The target is an ImmA/IrrE family metallo-endopeptidase from Schleiferilactobacillus harbinensis.

Target sequence: MNSDLLDYLLGVAWDNGIGYKLTPMDDDHWLPVYLPTHNLIIINTNWYISQQIPLQLAHEIGHALNGDSEYEYQACFSASSKVENEATRRGLELIIPHVYENIEPCDANYQHFMEALAIPSHYTSMVVGIIDNFFIEREN

Starting minibinder: SIVEQLRKAKENGADPSTIYKLFARAASSDPDVADALFEAVMDPEELNPERLEEEVERFLEEVEQQ

The two are predicted to dock like this:
């Protein structure tokens, strides 16, 4: 299991003052959640696809970093799907530089990356775009 | 609305996993739901379907009293 990646993401949360509770819930389908009023992330360590836990954590960190607590609350009646998509993008922007730090572009394999973290295939274009941008910025 | 989806799912006898998903989504946009979920999760006893059901019922009753 990606314990190094999980430790890295918990460190990001800690460095940004974001609380977290990782707990085995009774139901292996209990979803993660970010509680804005408590600035707290809750992650179900019994989640039935354990490979998804790092992206779940990164996604909730994305909500906290994007400041979604006040904006999302005030906009809860009008624009939630854009907010969720941006939280996922922000989470992948945390994960990808960490995972790809020592990987050359010719050795990059986004399909293997997505399979290892069980990332849903509808995020493929977002993942590829973030990886490409990472390599562009590293060449500068 | 997510509150209406939650109420209808409960009236239709949806399974606990479906109820949790709707309630957890509501927590991100409603501080009263976030507080209820926080208390249910932070209880020394782990959250279970029966405890979740109680919190959802309490929340829906509070919404009706508004």
């Amino acid at each position: 299991m990606n314990s190094d990646l999980l430790d890295y993401l918990l460190g990001v949360a800690w460095d940004n003052g974001i609380g977290y509770k990782l707990t085995p819930m009774d139901d292996d389908h209990w979803l993660p959640v970010y509680l804005p009023t408590h600035n707290l992330i809750i992650i179900n360590t019994n989640w039935y696809i354990s490979q998804q836990i790092p992206l779940q954590l990164a996604h909730e960190i994305g909500h906290a970093l994007n400041g979604d607590s006040e904006y999302e609350y005030q906009a809860c009646f009008s624009a939630s799907s854009k907010v969720e998509n941006e939280a996922t993008r922000r989470g992948l922007e945390l994960i990808i530089p960490h995972v790809y730090e020592n990987i050359e572009p010719c050795d990059a394999n986004y399909q293997h990356f997505m399979e290892a973290l069980a990332i849903p295939s509808h995020y493929t274009s977002m993942v590829v775009g973030i990886i490409d941008n990472f390599f562009i910025e590293r060449e500068n | 609305s997510i509150v209406e989806q939650l109420r209808k799912a409960k009236e239709n006898g949806a399974d606990p996993s479906t109820i949790y998903k709707l309630f957890a989504r509501a927590a991100s946009s409603d501080p009263d739901v976030a507080d209820a979920l926080f208390e249910a999760v932070m209880d020394p006893e782990e959250l279970n379907p029966e405890r979740l059901e109680e919190e959802v019922e309490r929340f829906l009753e509070e919404v009706e009293q508004q």

All structures and outcomes here come from comparing computed models of the complex, and none was measured.

## Candidate 1

Y20->F/D35->T removes a hydroxyl from the binder's helix 2 and a negative charge from helix 3. The starting design has no reliable placement on the target, so neither old residue has assignable contacts. The candidate ranks worse. Its placement is also uncertain, leaving no structural explanation, and the start remains the incumbent.

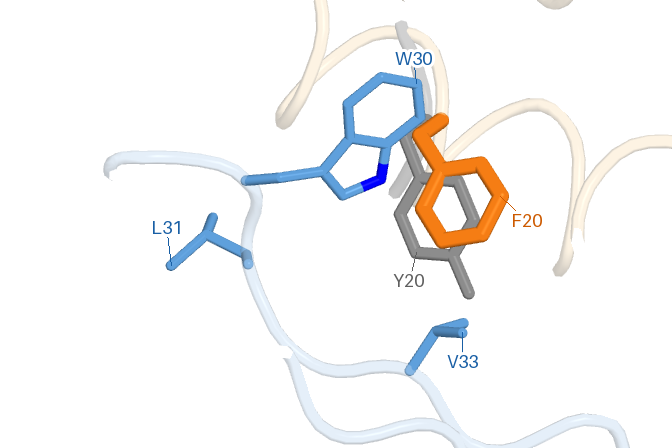
Y20->F near target W30, L31 and V33, with the old binder overlaid on the new pose, the old side chain gray, the new one orange and target residues blue. Throughout, dashed lines are the polar contacts of just the one model drawn; the text counts only contacts that most of the models share.

## Candidate 2

A27->G/A34->S replaces alanines in helices 2 and 3, neither with known partners. This comes out behind in the prediction, again without a settled pose. Glycine and serine both favor helices less than alanine does, which may matter here.

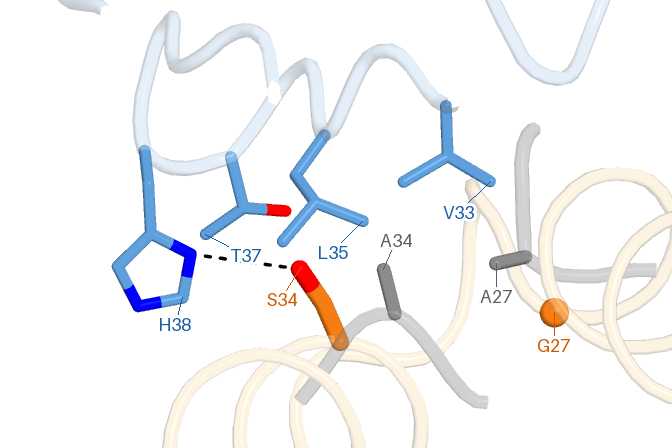
A27->G and A34->S with target V33, L35, T37 and H38.

## Candidate 3

A24->E/L52->I adds an acid to helix 2 and a beta-branched side chain to helix 4 of the still unplaced binder. The pair underperforms in silico. No dependable interface emerges to say which swap is responsible.

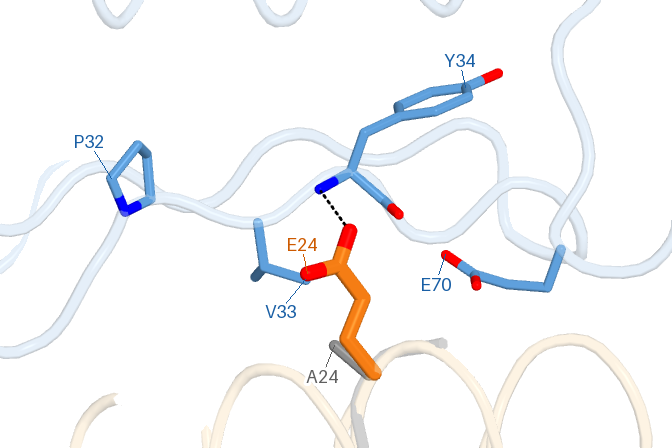
A24->E near target P32, V33, Y34 and E70, with the old binder superposed on the new pose.

## Candidate 4

K21->G/L52->F strips a side chain from the binder's helix 2 and puts a ring on helix 4, with no established contacts at either site. Predicted affinity falls. The docking stays unresolved, so a helix loosened by glycine is only a guess.

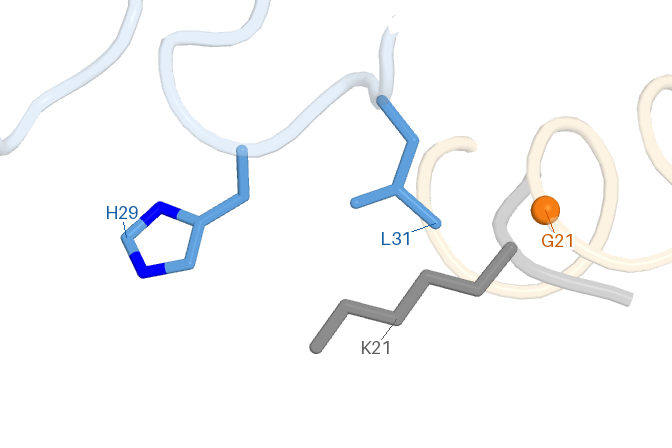
Binder swap K21->G beside target H29 and L31.

## Candidate 5

P31->L/L47->Y exchanges a proline early in helix 3 and a leucine in the following loop, both without defined partners. The result ranks below the starting design. It too lacks a trustworthy pose, and contacts cannot explain the loss.

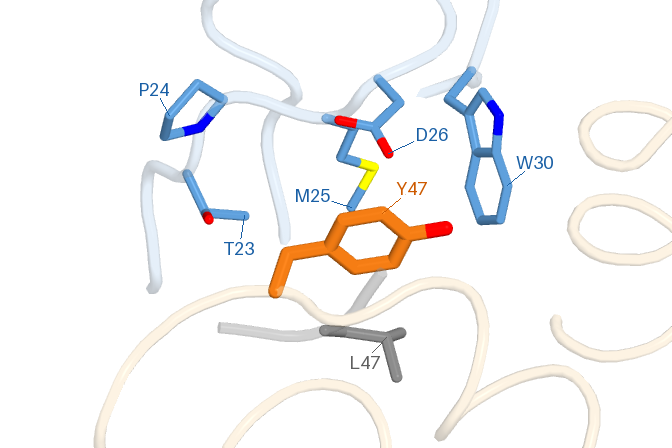
L47->Y near target T23, P24, M25, D26 and W30, with the old binder overlaid on the new pose.

## Candidate 6

P16->S/E46->R replaces a proline early in helix 2 and reverses a charge in the loop. Neither old residue has contacts we can assign. The candidate comes out far ahead in the prediction and becomes the incumbent, carrying both swaps forward.

The binder now has a defined pose. R46 lies against target P24 and hydrogen-bonds to its backbone, while S16 grazes target D27 and W30. With target D26 and D27 nearby, trading an acid for a base plausibly relieves repulsion, though the two swaps cannot be credited separately.

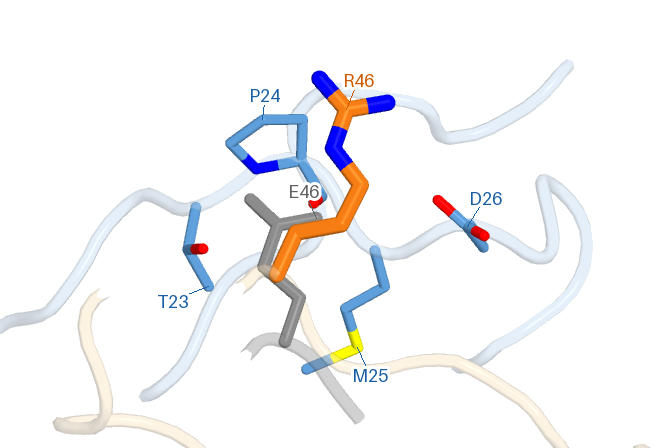
E46->R with target T23, P24, M25 and D26.

## Candidate 7

In R25->Q/L52->P, the arginine on helix 2 only brushes target Y73, while the leucine on helix 4 rests on target W30. Predicted affinity falls sharply, and the pose becomes uncertain. Proline is the likelier cause, since it can distort the helix and cannot reproduce leucine's cover of the indole ring.

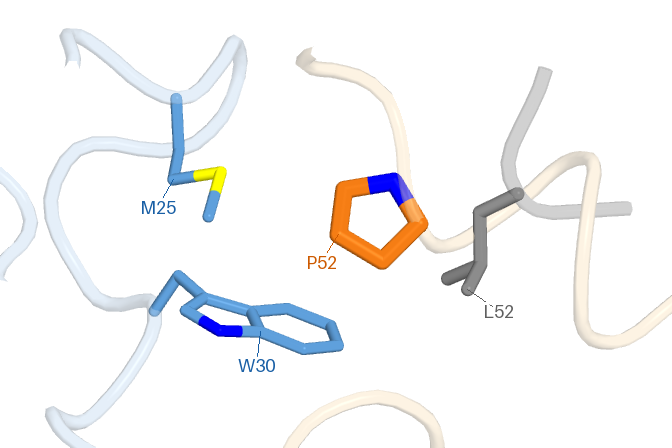
L52->P beside target M25 and W30.

## Candidate 8

L37->V/R46->S shortens two side chains: the helix 3 leucine that meets target I42, and the loop arginine that holds target P24. This ranks far worse, and the binder is no longer reliably placed. Withdrawing from two contact points together may be more than this interface tolerates.

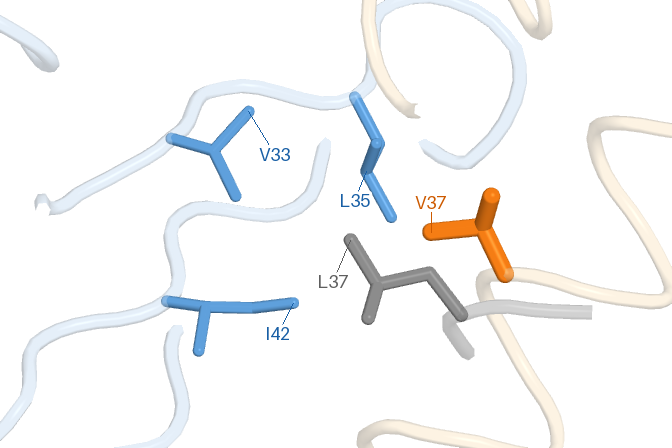
L37->V facing target V33, L35 and I42.

## Candidate 9

Y20->W/L47->P alters two residues that both lie against target M25 and W30. Y20, on helix 2, also touches target L31 and hydrogen-bonds to its backbone, while L47 pairs its own backbone with that of target D26. The swaps are expected to reduce affinity.

W20 keeps most of the tyrosine's contacts, including the hydrogen bond, but P47 has no lasting contact, and neighboring R46 stops packing against target P24. Proline has no amide hydrogen and constrains the backbone, so the loop swap is the more probable culprit.

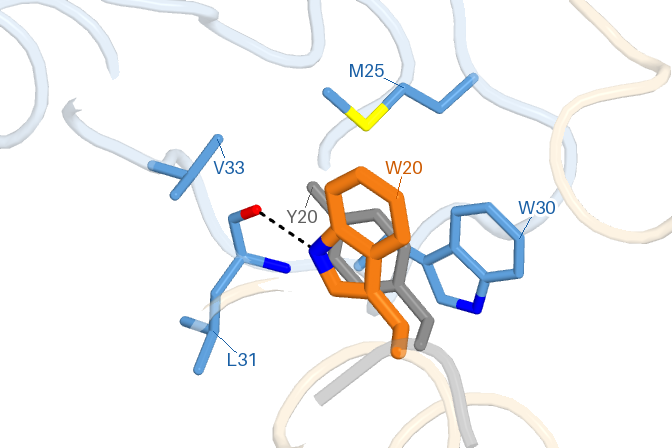
Y20->W among target M25, W30, L31 and V33.

## Candidate 10

A24->V/L52->K enlarges the alanine sitting against target V33 and puts a charge where leucine covers target W30. The candidate underperforms heavily in silico and has no credible pose. Valine may crowd a close fit, or lysine may be a poor substitute for leucine's compact nonpolar surface.

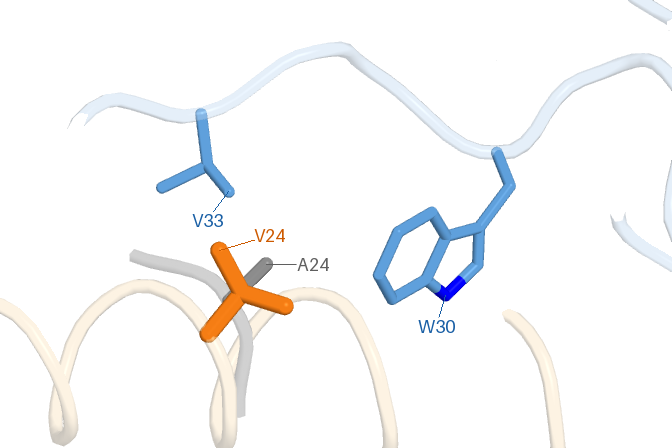
A24->V near target W30 and V33.

## Candidate 11

K21->A/R46->A trims two basic binder residues. The lysine has no persistent partner, whereas the arginine packs and hydrogen-bonds at target P24. The pair ranks worse than the incumbent.

A21 just reaches target L31, and A46 only skims target P24. Packing also goes elsewhere, including binder L37 with target I42 and binder P49 with target W30. Losing the arginine's reach probably loosens the fit, though reduced positive charge could also contribute.

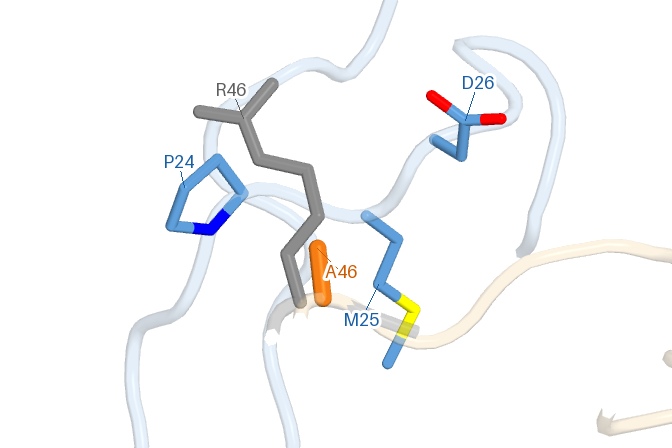
R46->A beside target P24, M25 and D26.

## Candidate 12

S28->V/F38->V places a valine on each of helices 2 and 3. The serine makes only glancing contact with target V33, Y34 and P36, while the phenylalanine leans on target H38 and L40. Predicted affinity rises strongly, and both swaps enter the incumbent.

V28 nestles among target P36, E70, Y71 and Y73, V38 keeps the phenylalanine's partners, and binder L37 gains target L35. Some contacts go, including the hydrogen bond from binder Y20 to target L31. A nonpolar side chain filling the space between proline and tyrosine rings is an appealing explanation, but the smaller residue at 38 may also let helix 3 settle.

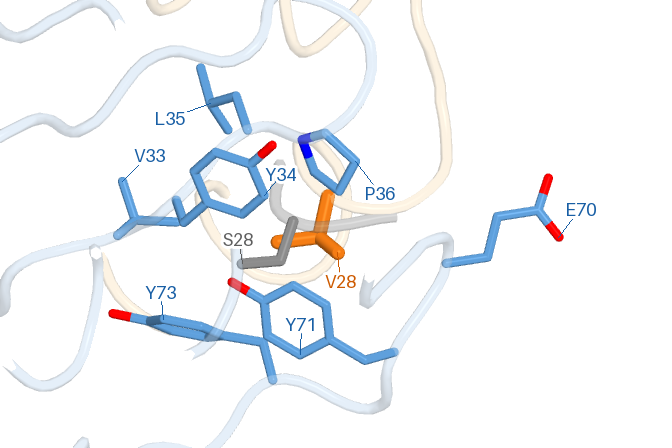
S28->V amid target V33, Y34, P36, E70, Y71 and Y73.

## Candidate 13

A27->K/L37->F adds bulk near target L35, which A27 lightly touches and L37 packs against, along with target I42. The candidate falls far behind in the prediction and loses its defined pose. There may be too little room against these target strands for a ring, a long charged chain or both.

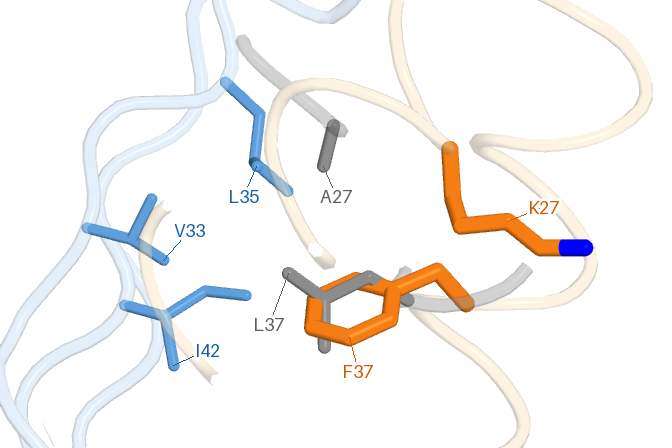
A27->K and L37->F with target V33, L35 and I42.

## Candidate 14

D35->N/L47->Q introduces two amides. D35 hydrogen-bonds to target H38, and L47 has its backbone bond to target D26 and its side chain on target W30. This is expected to reduce affinity substantially.

N35 retains the bond, but Q47 disengages. Binder A24 and L37 also lose their packing on the target strands, despite new helix 2 contacts elsewhere. This suggests that the loop's nonpolar leucine helps position the whole binder.

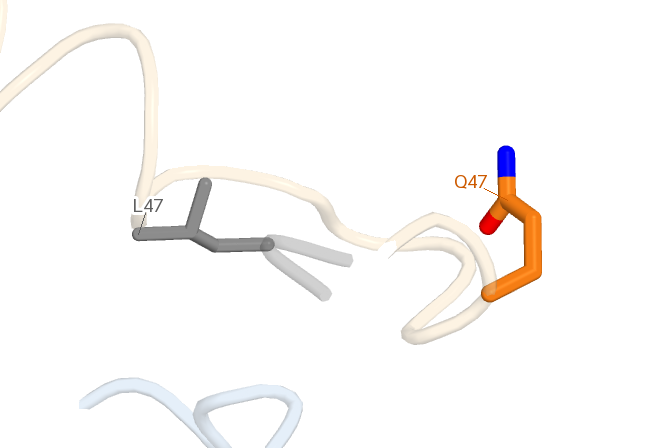
L47->Q with the old binder superposed on the new pose and no target residue near enough to draw.

## Candidate 15

Y20->H/N48->L changes the ring lying against target M25, W30 and L31, and the loop asparagine against target D26. It ranks much worse.

H20 keeps target W30 and hydrogen-bonds to target D26, but gives up the other packing, and L48 finds no stable partner. Binder S16 also loses its hold on target W30. Histidine may be too small and polar for this patch, and leucine is probably a poor neighbor for the aspartate.

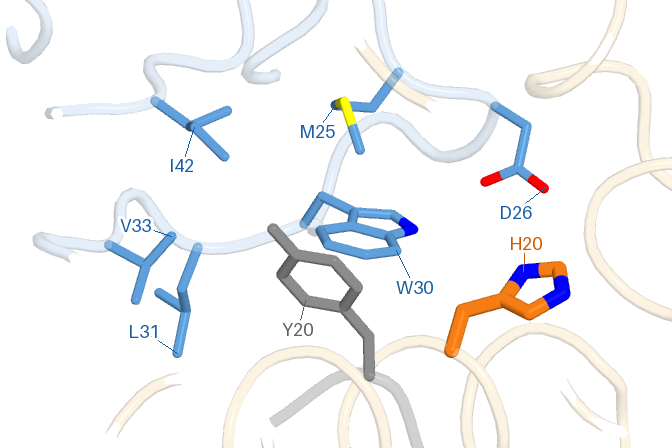
Y20->H among target M25, D26, W30, L31, V33 and I42.

## Candidate 16

S29->A/L37->V removes a helix 2 hydroxyl from a residue in marginal contact with target E70, and shortens the leucine spanning target L35 and I42. Predicted affinity drops steeply.

A29 makes no sustained contact, and V37 scarcely reaches target I42. Helix 2 contacts rearrange, with binder Y20 leaving target M25 and binder R25 forming a salt bridge to target E72. Both candidates carrying V37 fare very poorly, which points to a need for leucine's reach, although neither tests it alone.

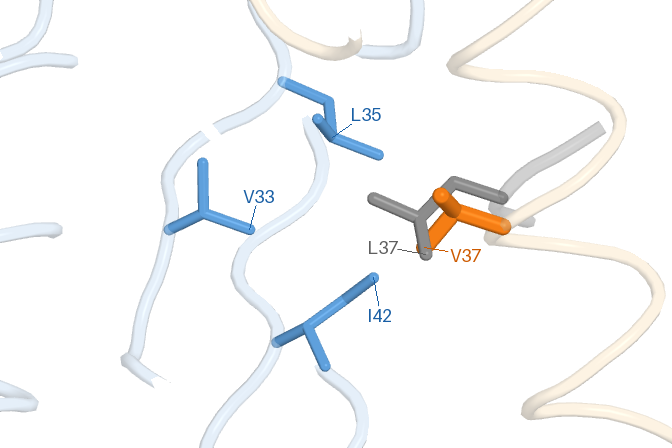
L37->V opposite target V33, L35 and I42.

## Candidate 17

Y20->W/D35->S enlarges the ring against target M25, W30 and L31, and shrinks the acid bonded to target H38 into a neutral residue. The candidate outperforms the incumbent in silico, and both swaps are kept.

W20 preserves the packing and adds a hydrogen bond to the backbone of target L31. S35 still bonds to target H38, and binder K21 gains target Y73. The indole plausibly helps by combining a broad surface with a hydrogen-bond donor, though serine may share the credit. The result also supports blaming the proline in candidate 9.

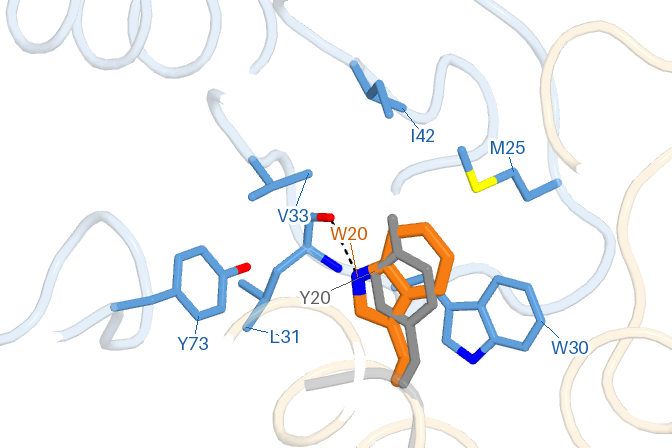
Y20->W with target M25, W30, L31, V33, I42 and Y73.

## The resulting design

Candidate 17 is the best overall. It carries P16->S/Y20->W/S28->V/D35->S/F38->V/E46->R, ranks far above the start and has a confidently predicted interface.

Final sequence: SIVEQLRKAKENGADSSTIWKLFARAAVSDPDVASALVEAVMDPERLNPERLEEEVERFLEEVEQQ

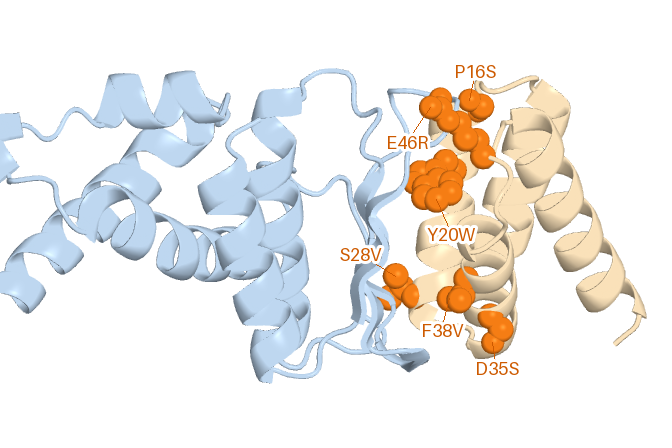
The whole final complex, with the target pale blue, the binder pale orange and side chains that differ from the start as orange spheres.

## What this target wants from a binder

The predictions favor closely fitted nonpolar packing, edged with hydrogen bonds. Because the swaps come in pairs, preferences at single positions remain inferences.

At the target loop from P24 to L31, the favored binder has a large aromatic at 20 that can donate a hydrogen bond, with L47, P49 and L52 gathered around target W30. Binder S16 hydrogen-bonds to target D27 and W30, and the backbone of binder L47 pairs with target D26. A long, basic residue at 46 appears to suit target P24 and its acidic surroundings.

Across the target's strands, the models prefer a small alanine at 24 against target V33 and a leucine at 37 between target L35 and I42. Valine at 28 fills the site beside target P36, Y71 and Y73, while valine at 38 suffices against target H38 and L40. Position 35 can hydrogen-bond to that histidine without being charged.

The predictions argue against proline or polar residues at 47 and 52, a small polar ring at 20, a shortened residue at 46, added bulk at 24 or 27, and either shrinking or enlarging the leucine at 37.